# Side-chain edits in a minibinder against a tetratricopeptide repeat protein

The site on this tetratricopeptide repeat protein poses a mixed chemical problem. Its helices display aromatic rings among acidic and basic side chains, so a partner must cover nonpolar surface while accommodating charges that prefer to stay in water. The binder is a 93-residue miniprotein.

Target sequence: MSEERRRGVDLFNEAWRLMETREDDDRLLHIAHASRYHWGEAEECKPENLARGEWQVSRVYTVLGRAEPAIWHAQRCLGHCEQNGIGDWDLAYGYEALARAHALAGNGEAAEWKSKAREAGDAIADPEGREHFDEDFATL

Starting binder: GKKRRIRLRAYIRQEDDDEVTVRIGGLPLYFPVKSNPISKKEMLEVVELVEDFLREAYKAEVEADTSEILNSEDDYFSKVTFTVTIEEEEDDD

Co-folded model of the target and the binder:
Amino acid sequence: MSEERRRGVDLFNEAWRLMETREDDDRLLHIAHASRYHWGEAEECKPENLARGEWQVSRVYTVLGRAEPAIWHAQRCLGHCEQNGIGDWDLAYGYEALARAHALAGNGEAAEWKSKAREAGDAIADPEGREHFDEDFATL
Amino acid sequence: GKKRRIRLRAYIRQEDDDEVTVRIGGLPLYFPVKSNPISKKEMLEVVELVEDFLREAYKAEVEADTSEILNSEDDYFSKVTFTVTIEEEEDDD
């Protein structure tokens, strides 16, 4: 694992922790963006890494109550999935992120994205992955 | 205070030569590994890292049931159940 990838991974895991504790929202925002950046700079970066990085940034903005950037980064997550033929778990979460961000915005698009998330979630091949997705989907 | 216990099912998968993912709910965690396929010893070390991570995230006691790792015939995948015991604050409302 390159040093660049290690930084991206460590910050990704730390962002998850800070989302749970909410002890430092400013640091949370900085490290989520830093994590995404370091993923993209790593020589072994894969499109799935970028999709998941954008997903996390979207979730961070959602928990911070910032609908416009949450939508933007959810769109980038989905974009990586579509442009690279990424389906299954990652695609389902791309739609979930859009549904959650649009619901935060209070606009009329959330229902359509929620429907797409349901369909993609039902198509997740692994039963355990499907169950985990369903738990997140239930919070929409 | 009261104690609340939650159970988190985690899905550990080796998806690359030097990396495993641990999925707990919707968030994948990433850990570096040295073996491919990952050894049971190294997988148990990952479980310890996840326990520490969860202890910090929930400010709570965490226990892992590693029986499926020890009994698994799959070299690339295993399940672990974490039990998180959270001390709840008294209701001040």

All structures and outcomes here are computational predictions, with no experimental check. Each mutant is compared with the baseline, meaning the best design so far, which is initially the starting binder. Every edit is to the binder.

## Pro28Met

Pro28Met, in strand 3, makes predicted binding much stronger. The proline rests against target Phe12, whereas methionine reaches target Arg52 and Trp89, and its backbone hydrogen-bonds to target Trp16. Elsewhere, binder Glu15 gains a salt bridge to target Arg52, and binder Leu27 leaves target Trp55. A longer side chain and a less constrained backbone probably let the strand seat better. The edit joins the baseline.

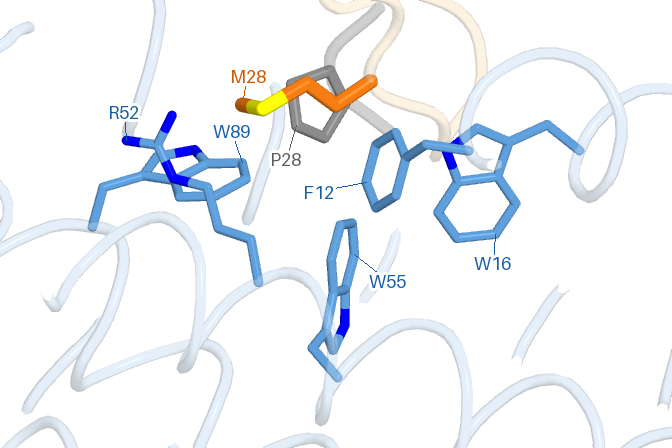
Pro28Met, with the old side chain gray, the new one orange, and target Phe12, Trp16, Arg52, Trp55 and Trp89 blue. Dashes in these pictures mark polar contacts in a single prediction; some don't hold up in repeat predictions, and the text doesn't count them.

## Phe53Ile

In helix 1, Phe53Ile is predicted to be very harmful. The phenyl ring lies against target Trp16 and Arg17, but the mutant cannot be placed reliably on the target. Isoleucine is also hydrophobic, which suggests that shape matters here.

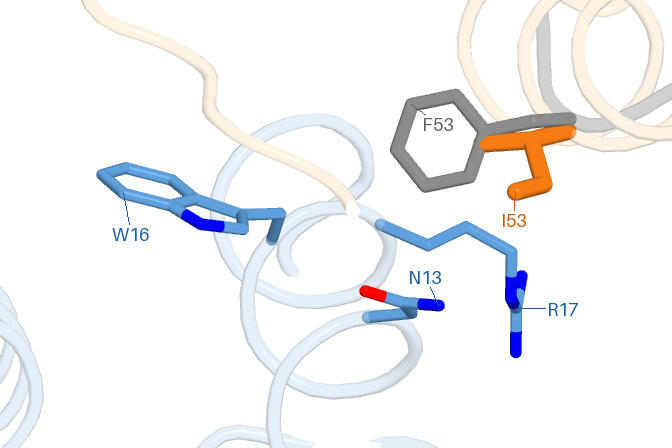
Phe53Ile beside target Asn13, Trp16 and Arg17.

## Phe53Asp

Phe53Asp, at the same helix position, leaves predicted binding much weaker. Aspartate gives up target Trp16 and only grazes target Arg17, despite their opposite charges. Binder Leu27 and Leu54 pick up target Trp55 and Trp16, respectively, but binder Met28 loses its backbone hydrogen bond and binder Ala57 leaves target Glu20. The rearranged contacts apparently cannot replace the ring.

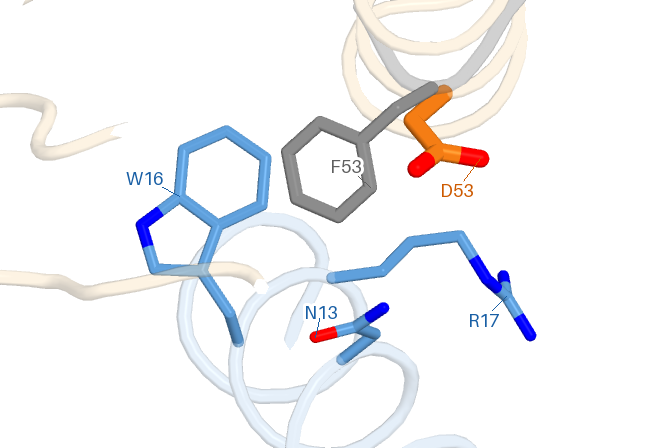
Phe53Asp with target Asn13, Trp16 and Arg17.

## Tyr30Glu

Tyr30Glu, in strand 3, greatly weakens predicted binding. Tyrosine nestles among target Val9, Phe12 and Trp39, hydrogen-bonding to target Arg52 and, through its backbone, to target Asn13. The mutant yields no dependable bound arrangement. A carboxylate is probably a poor substitute for a ring in such nonpolar surroundings.

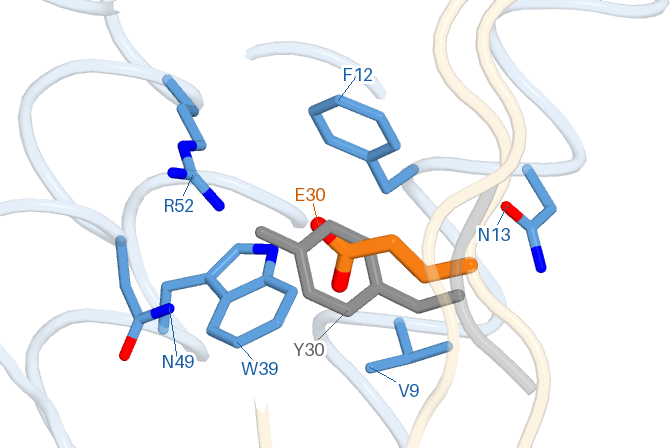
Tyr30Glu among target Val9, Phe12, Asn13, Trp39 and Arg52.

## Leu27Asp

The strand 3 edit Leu27Asp is predicted to be harmful. Like leucine, aspartate touches target Trp16, and it adds a hydrogen bond to that residue. Binder Tyr58 also gains a hydrogen bond to target Glu20. The cost of stripping water from a charged group may outweigh these additions.

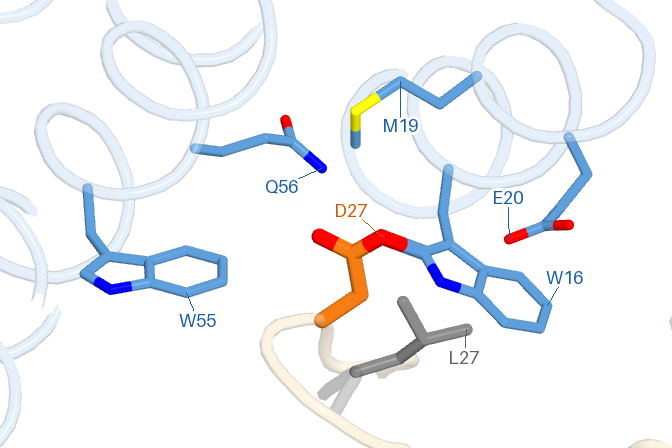
Leu27Asp near target Trp16, Met19, Glu20, Trp55 and Gln56.

## Phe53Val

With Phe53Val in helix 1, predicted binding is far weaker. Valine keeps contact with target Trp16 but not Arg17, which binder Glu56 now meets. Binder Leu27 regains target Trp55, while binder Met28 loses its backbone hydrogen bond. The short, branched side chain seems unable to span the surface that phenylalanine covers.

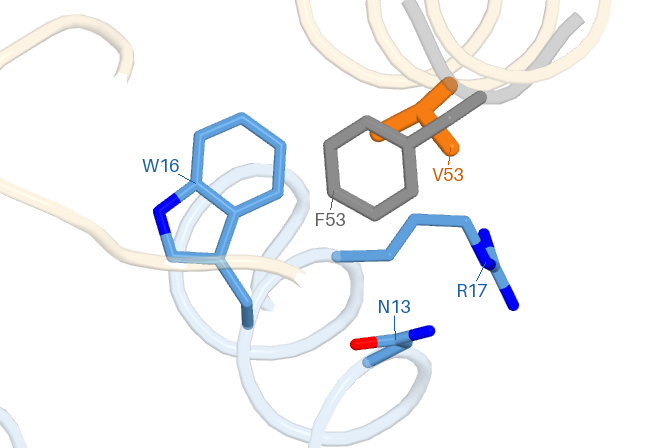
Phe53Val alongside target Asn13, Trp16 and Arg17.

## Tyr30Ala

Tyr30Ala, in strand 3, is predicted to be very harmful. Alanine lacks both the ring that lies among target Val9, Phe12 and Trp39 and the hydroxyl available to target Arg52, and the mutant's position on the target is left uncertain. Since no charge is introduced, losing the tyrosine side chain appears costly in itself.

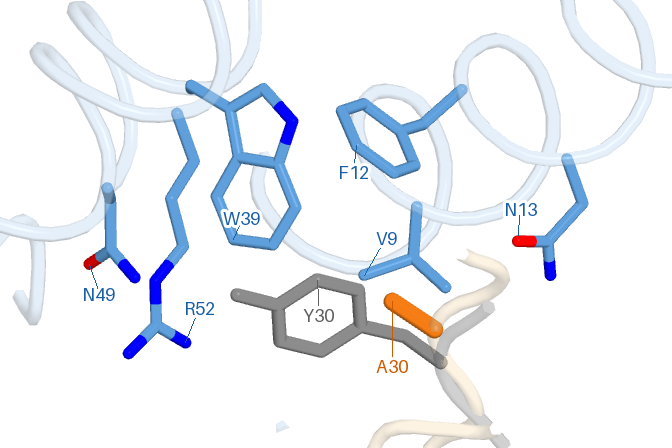
Tyr30Ala with target Val9, Phe12, Asn13, Trp39 and Arg52.

## Asp16Met

Asp16Met, in strand 1, is predicted to be harmless but brings no clear gain. A salt bridge to target Lys46 gives way to packing against target Arg5 and Lys46. The two kinds of contact may be of similar worth here, and the baseline keeps aspartate.

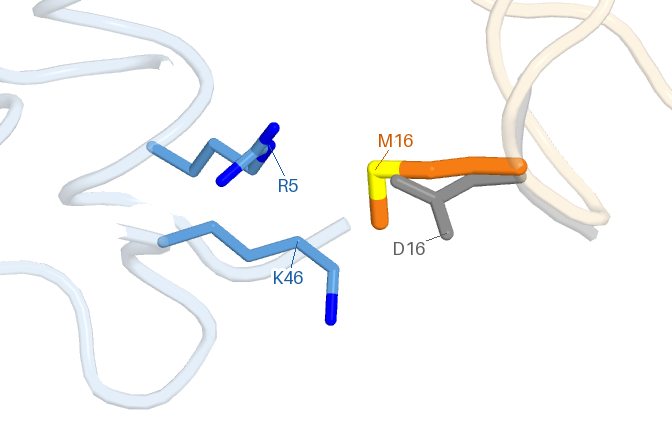
Asp16Met with target Arg5 and Lys46.

## Phe53Tyr

Phe53Tyr, in helix 1, brings a large loss of predicted binding. Tyrosine preserves the contacts with target Trp16 and Arg17 and adds a hydrogen bond to the latter's backbone, so the contacts do not explain the loss. An aromatic ring alone seems not to be enough.

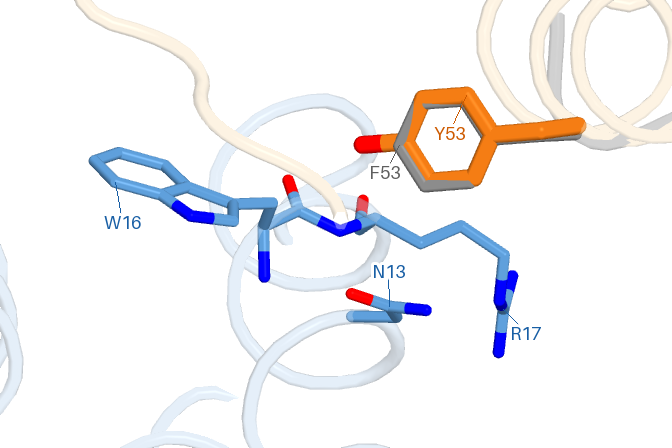
Phe53Tyr next to target Asn13, Trp16 and Arg17.

## Arg23Ile

In strand 2, Arg23Ile weakens predicted binding. Arginine leans on target Trp89, although it sits near the positive charge of target Arg52. Isoleucine has neither neighbor and meets target His132 instead. Reaching the tryptophan may be worth more than relieving the repulsion.

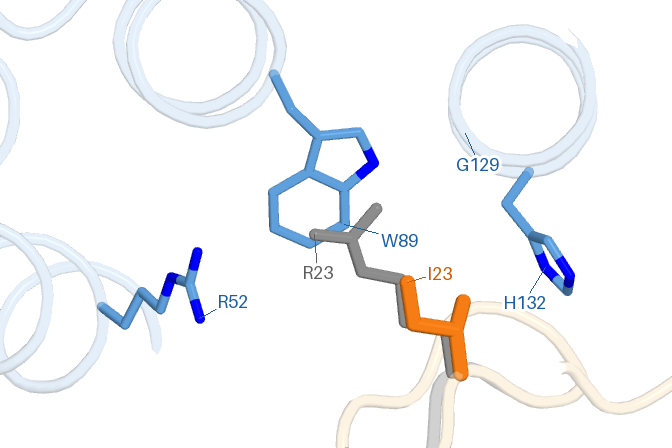
Arg23Ile with target Arg52, Trp89, Gly129 and His132.

## Leu29Phe

Leu29Phe, in strand 3, is predicted to be harmful. Both side chains contact target Asn13 and Trp16, and binder Arg23 is no longer close to the like charge of target Arg52. Nothing in these contacts accounts for the decline, though the larger, stiffer ring may fit less well.

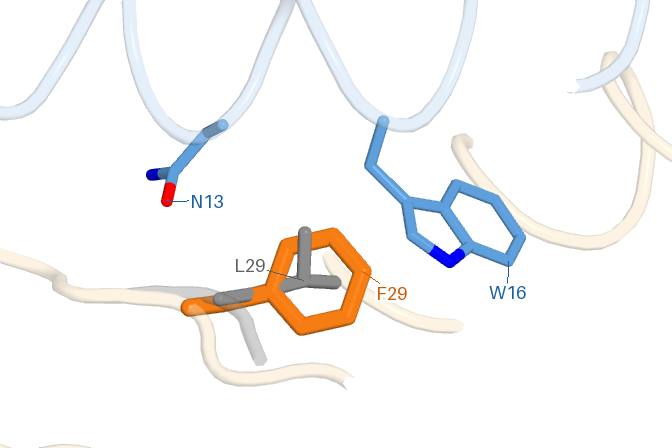
Leu29Phe beside target Asn13 and Trp16.

## Leu27Met

Leu27Met, in strand 3, is predicted to be very helpful. Methionine lies against target Trp16 as leucine does, and binder Arg23 gains contact with target His132. So modest a change in contacts hardly explains the size of the gain, but the flexible, polarizable thioether may conform better to the indole ring. The baseline now carries Leu27Met/Pro28Met.

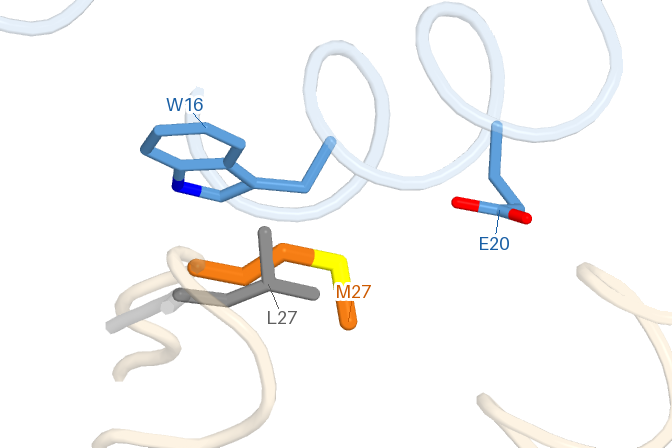
Leu27Met with target Trp16 and Glu20.

## Arg9Asp

With Arg9Asp in strand 1, predicted binding is essentially unchanged. The arginine forms salt bridges with target Glu128 and Glu131 in the starting binder, but has no lasting partner in this baseline. Aspartate sits near the like charges of target Glu131 and Glu135, and binder Lys79 loses its packing against target Glu128. Water may screen the repulsion. The edit is not retained.

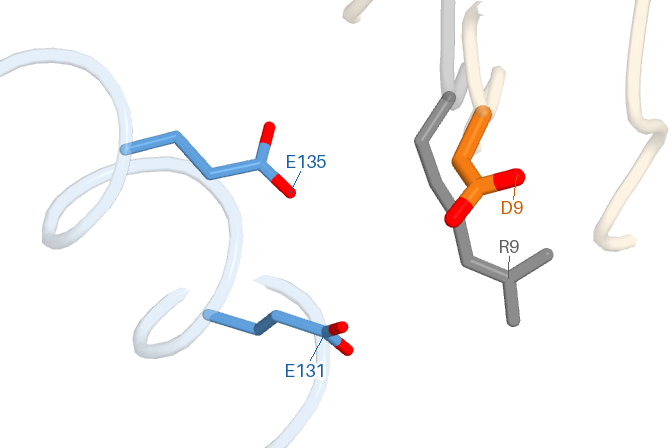
Arg9Asp near target Glu131 and Glu135.

## Lys41Glu

The charge reversal Lys41Glu, in helix 1, is predicted to be neutral. Neither side chain makes a persistent contact with the target, which probably explains the indifference. Lysine stays in the baseline.

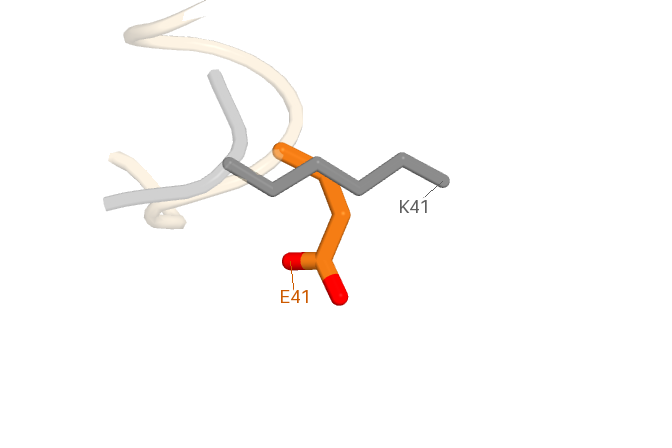
Lys41Glu, with no target residue near enough to be drawn.

## Glu19Arg

Glu19Arg, in strand 2, makes predicted binding much weaker. Contact with target Met1 survives, but the salt bridge to target Arg5 becomes an encounter between positive charges. Exchanging attraction for repulsion is the likely cause.

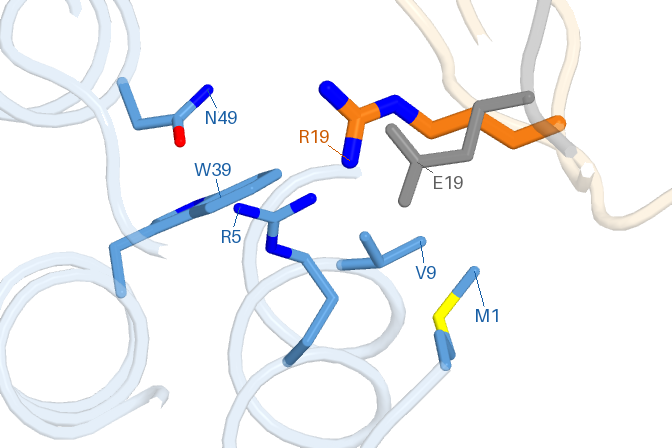
Glu19Arg with target Met1, Arg5, Val9, Trp39 and Asn49.

## Asp18Asn

The loop edit Asp18Asn leaves predicted binding about the same. Either residue merely brushes target Met1, so the charge seems to matter little. The baseline is unchanged.

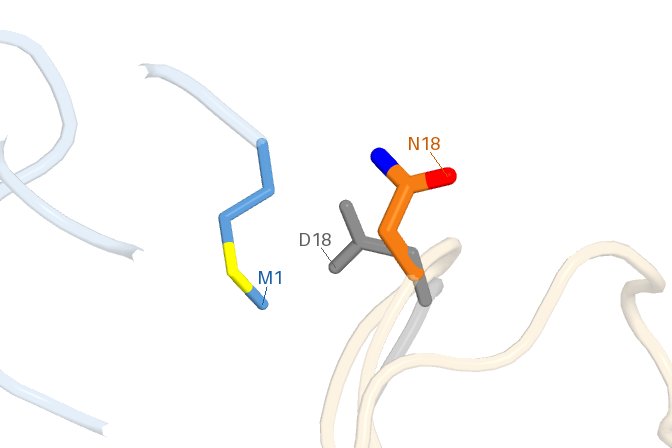
Asp18Asn beside target Met1.

## Leu29Thr

Leu29Thr, in strand 3, is predicted to be strongly harmful. Threonine retains target Asn13 but loses target Trp16. Binder Arg13 loses its salt bridge to target Asp126, and binder Arg23 and Phe77 part from target His132 and Glu128, respectively. In exchange, the backbone of binder Gly25 hydrogen-bonds to target His132, and binder Phe53 touches target Asn13. A smaller, more polar residue here may unsettle the wider interface.

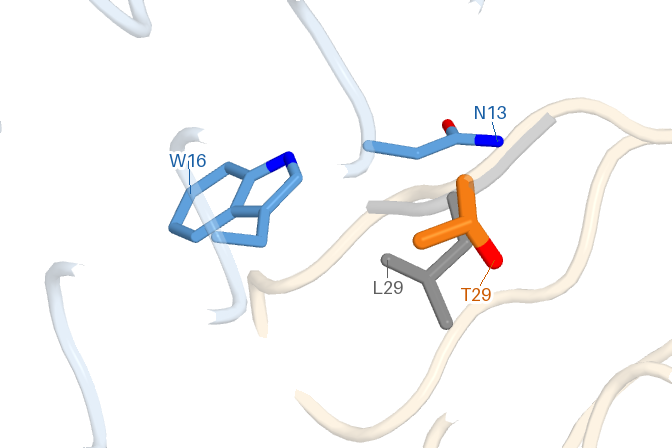
Leu29Thr with target Asn13 and Trp16.

## Tyr30Arg

With Tyr30Arg in strand 3, predicted binding is weaker. Arginine maintains the contacts with target Val9, Phe12 and Trp39 and the backbone hydrogen bond to target Asn13. However, it presses a positive charge against target Arg52, where tyrosine offers a hydrogen bond, and this plausibly contributes to the loss. Elsewhere, binder Asp16 gains a salt bridge to target Arg5, and binder Asp18 approaches the like charge of target Glu44.

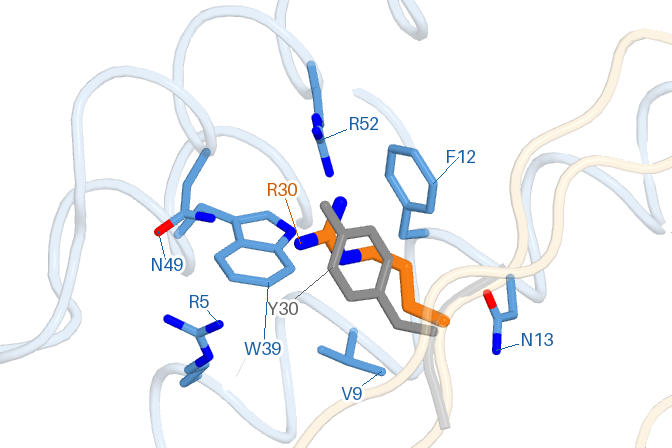
Tyr30Arg among target Val9, Phe12, Asn13, Trp39 and Arg52.

## Leu27Met/Pro28Met

The best design overall carries Leu27Met/Pro28Met. Its interface is modelled with confidence, and its predicted binding is much stronger than that of the starting binder.

Final binder: GKKRRIRLRAYIRQEDDDEVTVRIGGMMLYFPVKSNPISKKEMLEVVELVEDFLREAYKAEVEADTSEILNSEDDYFSKVTFTVTIEEEEDDD

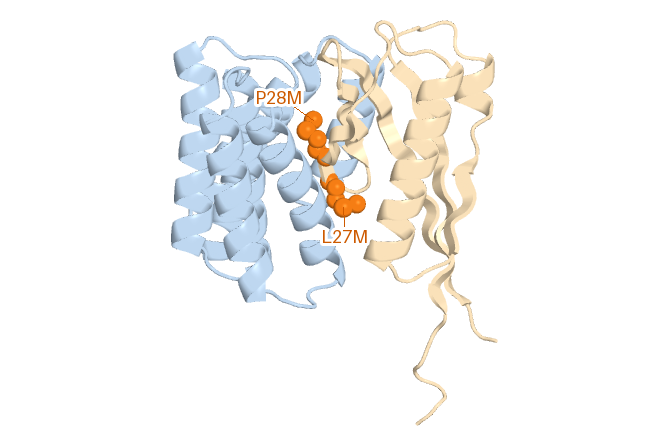
The whole complex, with the target pale blue, the binder pale orange and the side chains of Leu27Met/Pro28Met as orange spheres.

## What the predictions favor

The modelled interface centers on binder strand 3 and helix 1, which converge on target Trp16. The predictions favor methionine at binder position 27, against that tryptophan, and at 28, where the final side chain meets target Phe12, Arg52 and Trp55 while the backbone hydrogen-bonds to Trp16. They prefer leucine at binder position 29 to a bulkier or a smaller, polar residue. Binder position 30 is best served by tyrosine, which combines nonpolar contact with a hydrogen bond to target Arg52, and position 53 by phenylalanine, for which even tyrosine is no substitute.

Around this core, the predictions favor an acid at binder position 19, facing target Arg5, and arginine at 23, reaching target Trp89. Binder positions 9, 16, 18 and 41 tolerate the edits tried. The changes to avoid are acids at binder positions 27, 30 and 53, truncation to alanine at 30, branched aliphatic residues at 53, and positive charge at 19 or 30. An added hydrogen bond does not by itself promise stronger predicted binding.